Student: The target is a Kazal domain protein from a Flavobacteriaceae bacterium, and the chain shown may be only one domain of it. The binder is a nanobody, a single antibody domain of 126 residues. Both chains are numbered sequentially from their first residue.
Target sequence: MLVSPALLMGCTANKVIEDPCLGPAKNTPCTKEYRPVCGCDNKTYSNDCTAAAAGVKSWSPGACDEE
Starting nanobody: QVQLVESGGGLVQAGGSLRLSCAVSGRTRGIYLMGWFRQAPGKEREFVATIFWSTGTTLYADSVKGRFTISRDTAKNMVFLQMNSLKIEDTALYYCAVAPASERYVEITVATFRYWGQGTQVTVSS

Predicted complex (target, then binder):
Amino acid sequence: MLVSPALLMGCTANKVIEDPCLGPAKNTPCTKEYRPVCGCDNKTYSNDCTAAAAGVKSWSPGACDEE
Amino acid sequence: QVQLVESGGGLVQAGGSLRLSCAVSGRTRGIYLMGWFRQAPGKEREFVATIFWSTGTTLYADSVKGRFTISRDTAKNMVFLQMNSLKIEDTALYYCAVAPASERYVEITVATFRYWGQGTQVTVSS
């Protein structure tokens, strides 16, 4: 049997939480203007409209830092 | 690309208090979660506390609720752990950690955090 089942052995200590940055996604039409923002979920959106449509509650101007 | 430096560890009597600090430098835009973990000798690294960087939302291990408080200073890129009512079982090497990636539902595990400090020792004596 392959596999490192270490994740199974630790699962009872793990907590899962919904990201407090996110509300319901919306089906809002947005322009294609590229004015990137970094959402509070640490994802880059093409503009503020697309962040809001994804349910992101706050953002800052400019793309997020990437690895 | 991100460096973490913990400080504030030391020797303290049971019932006492310590405040740990963690400074984050390097590519710091896009910090998603900051957290504290600890590892006692012969044990696995375990979750202590985490904070969502943007909202300030906190989460604690059951063993430390009511005794430990995580906080952050976003202007200085620092996170803190105020540890009160310390017990002998709190003795461990304490690590600061950063998670740069997100999902709508976040599992708080060692694997979630990508960057780690070298740790600061906390020793609680009777």
Where does the binder sit?

Tutor: Mostly on the target stretch from Lys15 to Gly23, with further contacts around Asp41 and at the acidic tail, Asp65 to Glu67. In the starting model, the binder's CDR3 runs along the first stretch: Val106 and Ile108 pair backbone to backbone with the target's Ile17 and Lys15, and Arg104 forms a salt bridge with Glu18. From CDR2, Phe52 packs on Ile17, Asp19 and Pro20. In CDR1, Arg27 and Arg29 reach towards the tail. Every structure and every verdict on binding here is computed, and no experiment stands behind them.

Student: The first step is S102I + E107L, both in CDR3. What did the old residues do?

Tutor: Ser102 hydrogen-bonds to the backbone of the target's Asp41, and Glu107 bonds to Asn14 while also packing on Val16. With both mutations, the binder is predicted to bind more weakly, so the start remains the current lead. The new side chains have no reliable modelled position. Both replacements are greasy and cannot form the lost side-chain hydrogen bonds, a plausible reason, though the two effects can't be separated.

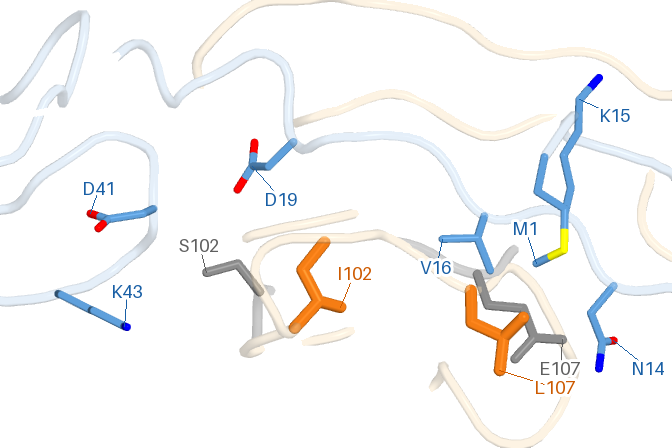
S102I and E107L near target residues Asn14, Val16 and Asp41, with the old side chains in gray, the new in orange and the target in blue. Here and below, any dashes link polar atoms that lie close in one sampled model; the text goes by what most predictions agree on, which may be fewer bonds.

Student: Next is F52Y + S102Q + R104P. Arg104 looks busy at the start.

Tutor: It is: besides its salt bridge with Glu18, it packs on Leu22, bonds to the backbone of Gly23 and pairs backbone to backbone with Asp19. Predicted affinity is lower for the triple change, and the lead stays put. No trustworthy new contacts can be read. Proline carries no charge to match Glu18, which may contribute, but three mutations moved together.

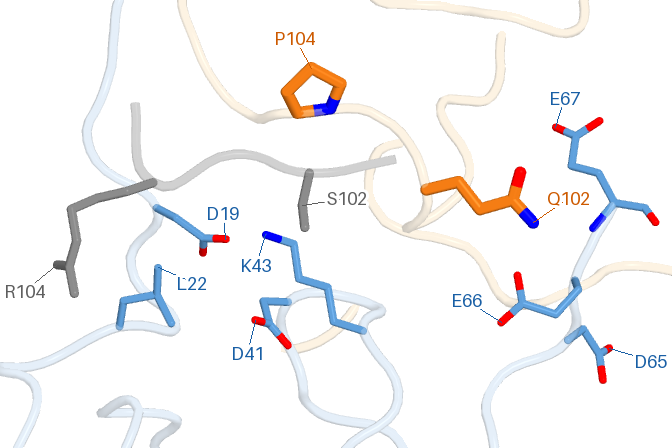
R104P and S102Q laid onto the earlier design's pose, near target residues Asp19, Leu22 and Asp41.

Student: What about L59W + V106I + T109K? Leu59 packs on the target's Lys15, Val106 has its backbone pairing with Ile17, and Thr109 packs on Asn14.

Tutor: Predicted binding is essentially unchanged, so the lead is kept. Trp59 now covers Ile17 as well as Lys15, Ile106 preserves the backbone pairing, and Lys109 only grazes Asn14. Elsewhere, Arg29 loses its bonds to the backbone of Pro61 and Gly62. Gains and losses may simply offset each other.

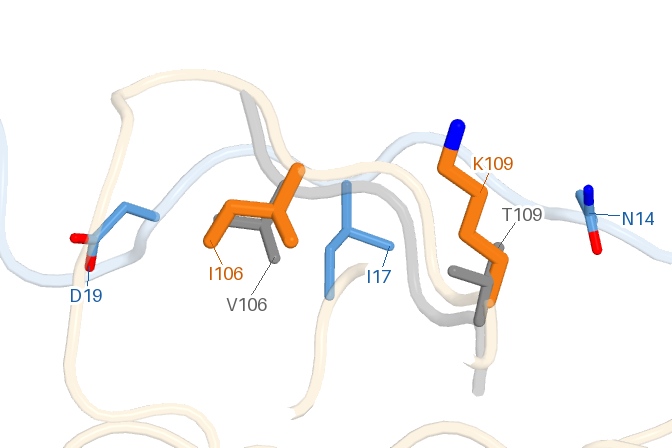
V106I and T109K beside target residues Asn14, Ile17 and Asp19.

Student: Then R29L + Y105R. Arg29 bonds to Ser60 and to the backbone of Pro61, Gly62 and Ala63, and also contacts Asp65. Tyr105 packs on Glu18.

Tutor: This pair is predicted to bind more weakly and is not carried forward. The model places neither new side chain with confidence. Leucine gives up arginine's charge and hydrogen bonds, which could hurt, but Y105R came with it, so the blame can't be assigned.

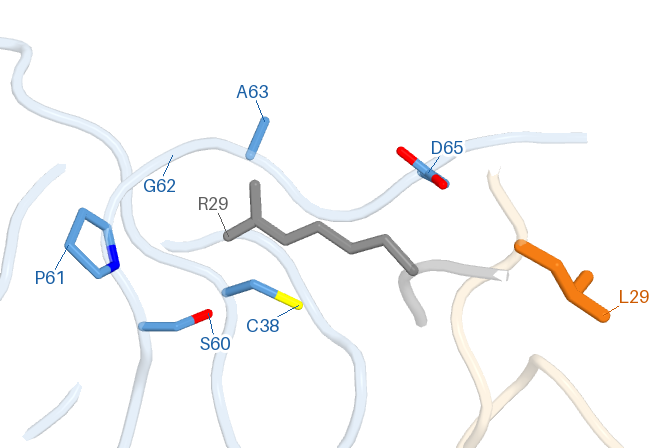
R29L laid onto the earlier design's pose, with target residues Ser60 to Ala63 and Asp65.

Student: Now F52Y alone, on the phenylalanine that packs on Ile17, Asp19 and Pro20.

Tutor: Even alone, it lowers predicted affinity, and the current lead keeps Phe52. The new contacts are not resolved. Tyrosine is phenylalanine plus a polar hydroxyl, and that addition may suit a surface formed partly by Ile17 and Pro20 poorly.

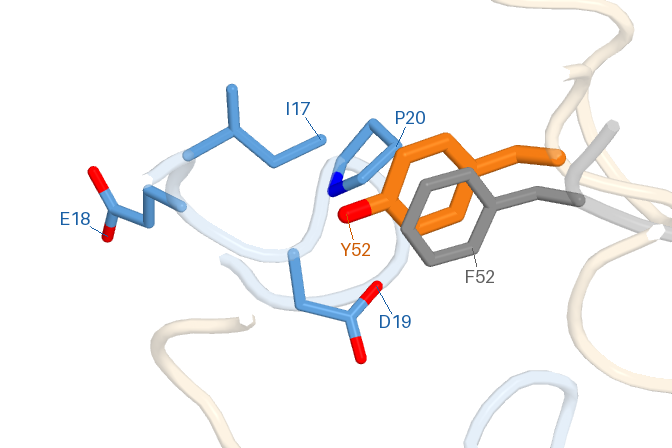
F52Y near target residues Ile17, Asp19 and Pro20.

Student: E103N comes next. Does Glu103 do much?

Tutor: Very little; it only just reaches the target's Asp19. The mutation leaves predicted affinity about where it was, and the lead does not change. Asn103 has the same slight contact. Removing a negative charge near an acidic residue sounds helpful, yet here it brings no clear predicted gain.

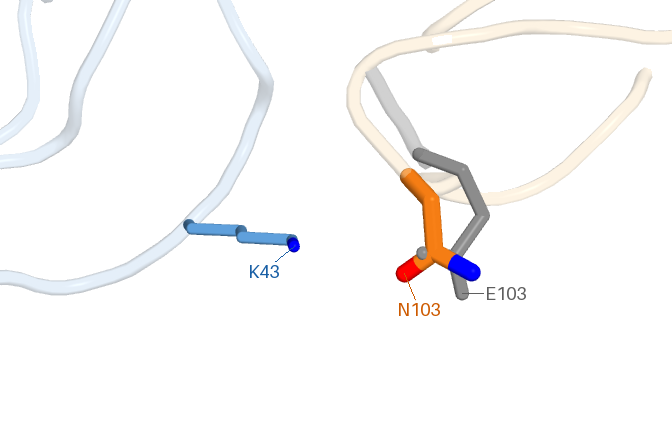
E103N beside target residue Lys43.

Student: R29Q + L59D swaps out the arginine with all those bonds to residues 60 to 63, along with the leucine on Lys15.

Tutor: The prediction barely moves, so the lead stands. Gln29 keeps only its packing on Asp65, while Asp59 gains a salt bridge with Lys15 and touches Ile17. Opposite charges suit each other there, and that may compensate for the bonds lost at position 29.

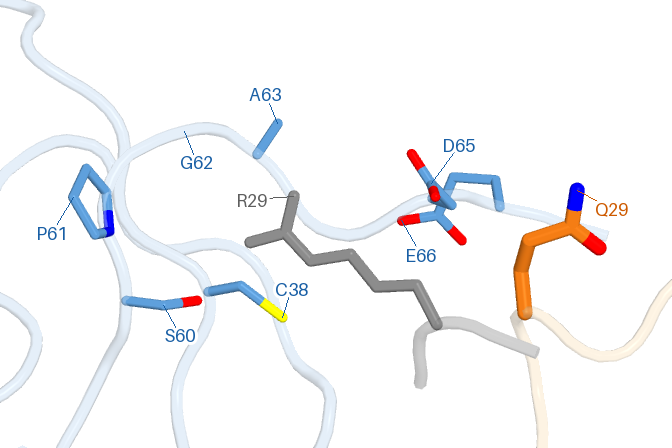
R29Q near target residues Ser60 to Ala63, Asp65 and Glu66.

Student: Y32W + T55S: Tyr32 bonds to Asp19 and packs on Asp19, Asp41 and Asn42, while Thr55 packs on Pro20.

Tutor: Again there is no real difference in predicted binding, and the lead is retained. Trp32 still bonds to Asp19 and packs on it and Asp41, but leaves Asn42. Ser55 has only a faint contact with Pro20. Another large aromatic ring can apparently do much of tyrosine's work.

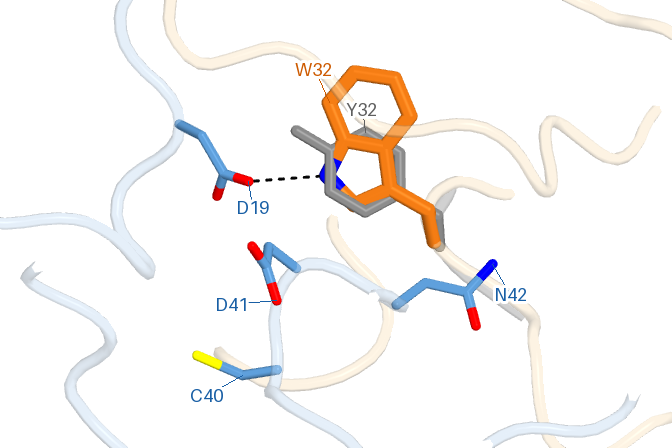
Y32W near target residues Asp19, Asp41 and Asn42.

Student: The next step is R27H + R104H + Y105K. Arg27 bonds to the backbone of Glu66 and Glu67, Arg104 has its salt bridge with Glu18, and Tyr105 packs on Glu18.

Tutor: The triple mutant is predicted to bind more weakly, so it is dropped. Its new contacts are too uncertain to describe. Histidine is usually mostly uncharged near neutral pH, so it would be a weaker partner for acidic residues than arginine. That fits, but doesn't single out one change.

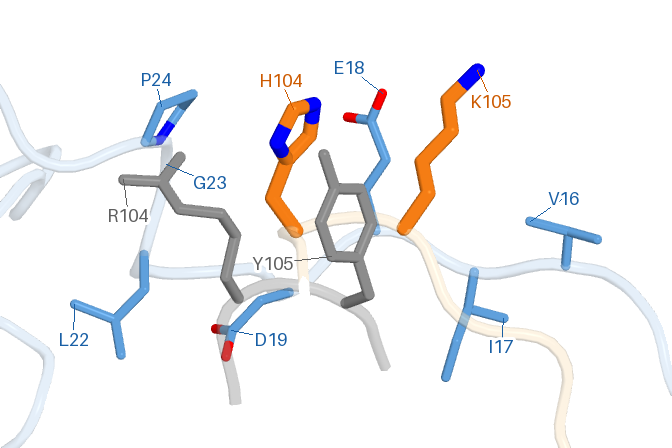
R104H and Y105K near target residues Glu18, Asp19, Leu22 and Gly23.

Student: V106L + T109Y keeps a greasy residue at 106, where the backbone pairs with Ile17, and puts a bulky ring at 109, which packs on Asn14.

Tutor: Predicted affinity is lower, and the lead is unchanged. Neither replacement settles into a dependable modelled position. The contacts don't explain the drop: leucine is close to valine in character, and the larger tyrosine is only one possible culprit.

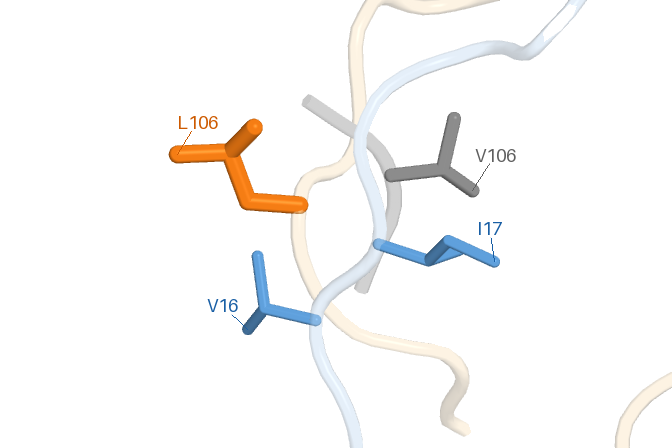
V106L laid onto the earlier design's pose, near target residues Val16 and Ile17.

Student: M34G + F52Y + S54G touches three places. Met34 has no steady target contact, and Ser54 bonds to the backbone of Cys40.

Tutor: The set is predicted to bind more weakly and goes no further. No confident contacts emerge. F52Y was already unfavorable alone, so it may account for the loss; this step can't tell us whether M34G or S54G does harm.

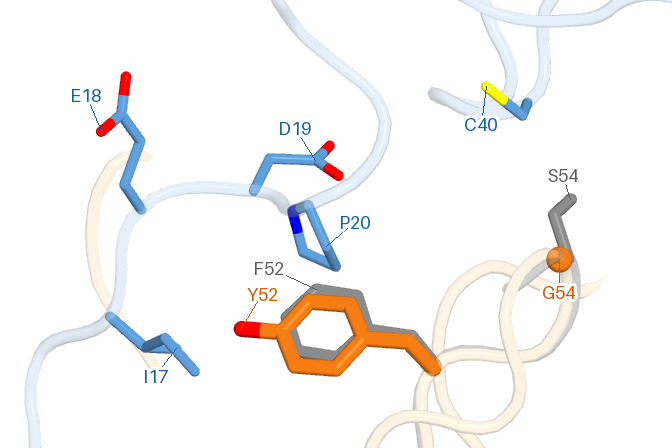
F52Y and S54G laid onto the earlier design's pose, near target residues Ile17, Asp19, Pro20 and Cys40.

Student: Back to position 103, with E103G. Glu103 just brushes Asp19.

Tutor: This single mutation is predicted to bind more tightly, and it becomes the current lead. Gly103 lightly touches Asp19 and Lys43, while Arg29 loses its bond to the backbone of Gly62 and its own backbone bond to Asp65. These contacts don't explain the gain. Losing the charge can't be the whole story, since asparagine did that too; glycine's small size and flexibility may matter.

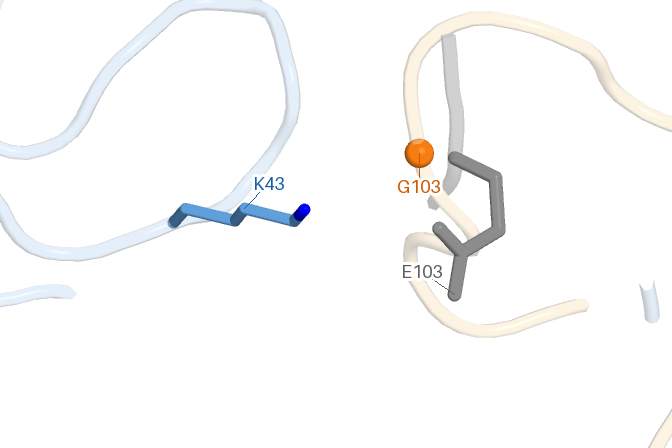
E103G beside target residue Lys43.

Student: On that lead, I108Q. Ile108 pairs backbone to backbone with Lys15 and packs on Ile17.

Tutor: Predicted binding stays level, so Ile108 is kept. Gln108 holds the backbone pairing and packs on Lys15 instead, while Glu107 loses its contacts with Asn14. The preserved backbone pairing may be why the side-chain swap matters so little.

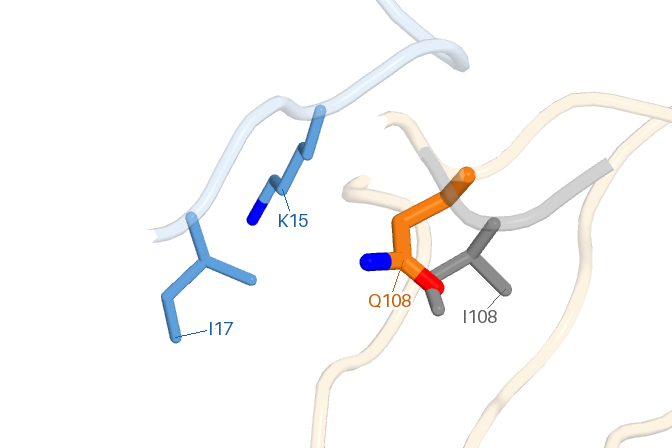
I108Q near target residues Lys15 and Ile17.

Student: F52W offers a larger aromatic ring against Ile17, Asp19 and Pro20.

Tutor: It is predicted to bind more weakly, and Phe52 remains. The tryptophan has no dependable modelled contacts. Like tyrosine, it is bigger and more polar than phenylalanine, and this spot may tolerate neither addition.

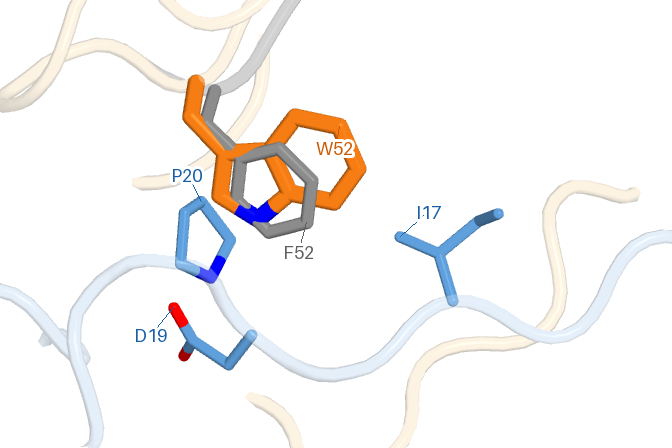
F52W near target residues Ile17, Asp19 and Pro20.

Student: And F52Y again, now with Gly103 in place?

Tutor: The same phenylalanine contacts are at stake, and this time predicted affinity is far lower. The lead is untouched. No reliable new contacts appear, but the extra hydroxyl remains a reasonable suspect, and Gly103 does not rescue it.

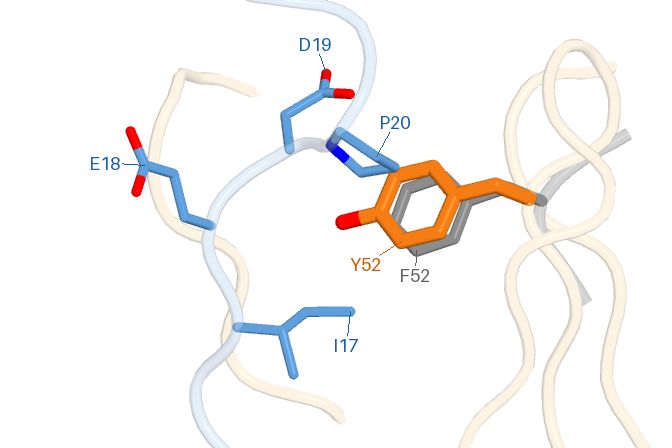
F52Y near target residues Ile17, Asp19 and Pro20.

Student: T57N + V106P: Thr57 packs on Pro20, and Val106 has the backbone pairing with Ile17.

Tutor: The pair is predicted to bind much more weakly and is set aside. The model gives no firm placement for either residue. Proline lacks the backbone N–H that other residues have, which may endanger the pairing, though T57N is not cleared.

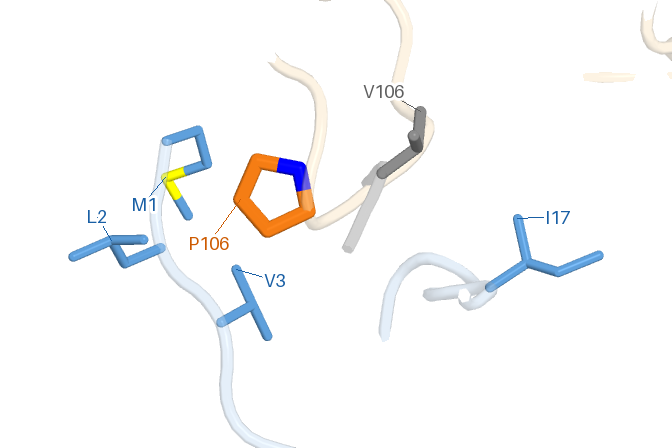
V106P laid onto the earlier design's pose, near target residue Ile17.

Student: R29I + E107N: in the current lead, Arg29 bonds to the backbone of Pro61 and Ala63 and packs on Asp65. Glu107 bonds to Asn14 and packs on it and Val16.

Tutor: Together they are predicted to bind more tightly, and both join the current lead. Ile29 packs on Glu67, and Asn107 keeps only Val16. Nearby, Arg27 bonds to the backbone of Glu67, Thr28 packs on Asp65, and Gly30 pairs backbone to backbone with Glu66 instead of reaching Asn42. That new tail pairing may help, but neither mutation can claim the credit.

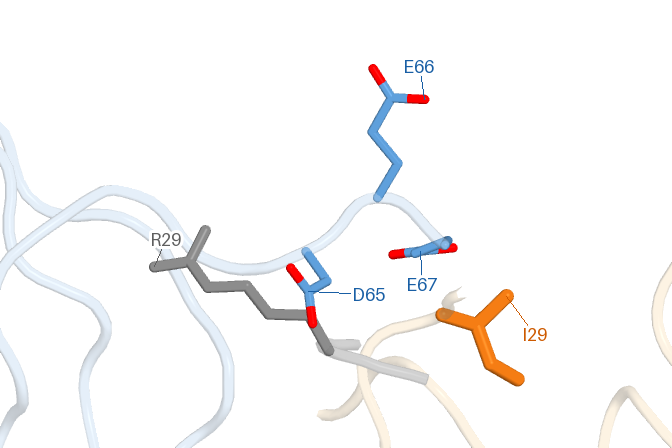
R29I, with the old binder laid onto the new pose, near target residues Asp65, Glu66 and Glu67.

Student: Y32F + S54G + F113Y. Tyr32 bonds to Asp19 and packs on Asp19, Asp41 and Asn42; Ser54 bonds to the backbone of Cys40; Phe113 has no steady target contact.

Tutor: Predicted affinity is far higher, and all three mutations are carried forward. Phe32 still packs on Asp19 and Asp41, Gly54 hardly meets Cys40, and Thr55 now packs there. Tyr113 still lacks a steady contact, and Asp62 loses its salt bridge with Lys15. The contact list doesn't explain so large a gain, nor does it show which mutation matters most.

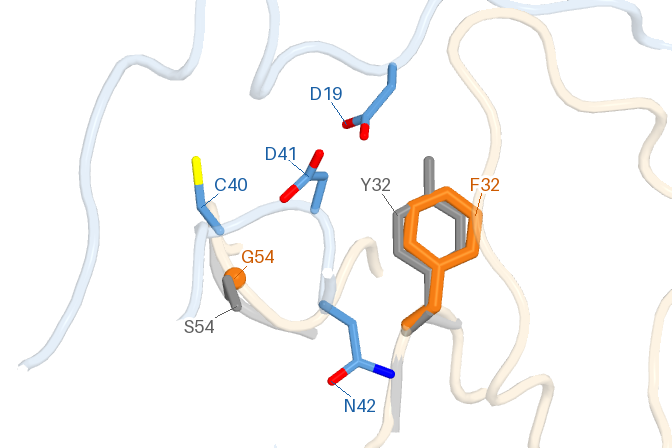
Y32F and S54G near target residues Asp19, Cys40, Asp41 and Asn42.

Student: So which design is the overall best?

Tutor: The one from that step, combining R29I, Y32F, S54G, E103G, E107N and F113Y. It is predicted to bind far more tightly than the start.
Final nanobody: QVQLVESGGGLVQAGGSLRLSCAVSGRTIGIFLMGWFRQAPGKEREFVATIFWGTGTTLYADSVKGRFTISRDTAKNMVFLQMNSLKIEDTALYYCAVAPASGRYVNITVATYRYWGQGTQVTVSS

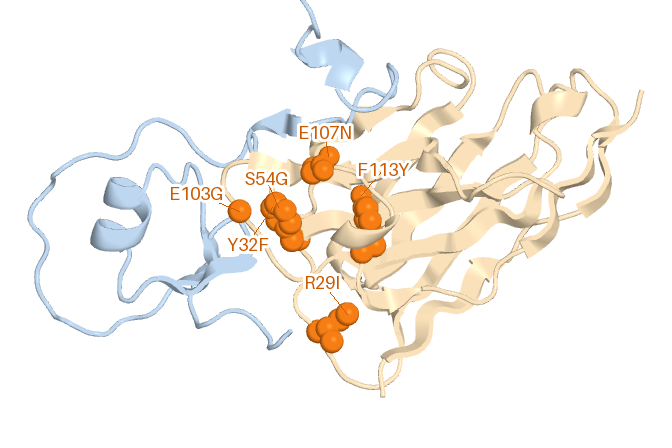
The whole final complex, with the target in pale blue, the binder in pale orange and the side chains that differ from the start as orange spheres.

Student: What does this target want from a binder?

Tutor: The predictions most clearly favor phenylalanine at 52, against Ile17, Asp19 and Pro20; tyrosine and tryptophan each lose there alone. They also favor keeping Arg104 opposite Glu18 and Ser102 at Asp41's backbone, though those positions changed only within losing groups. At 106, valine keeps the backbone pairing with Ile17, and isoleucine seems tolerated; avoid proline, with the caution that it was tested alongside T57N. Position 32 suits an aromatic side chain over Asp19 and Asp41, with phenylalanine in the best design.

Student: And where is there freedom?

Tutor: Glycine at 103 is the one gain isolated to a single mutation. Position 29 doesn't need arginine: glutamine appears in a neutral pair and isoleucine in a favorable one, although leucine sits in a losing pair. Glu107's bond to Asn14 also looks dispensable, and position 108 accepts glutamine. Near the acidic tail, Arg27 and Arg114 offer fitting positive charge, but R27H was tried only in a group and Arg114 never changed, so their importance remains an inference.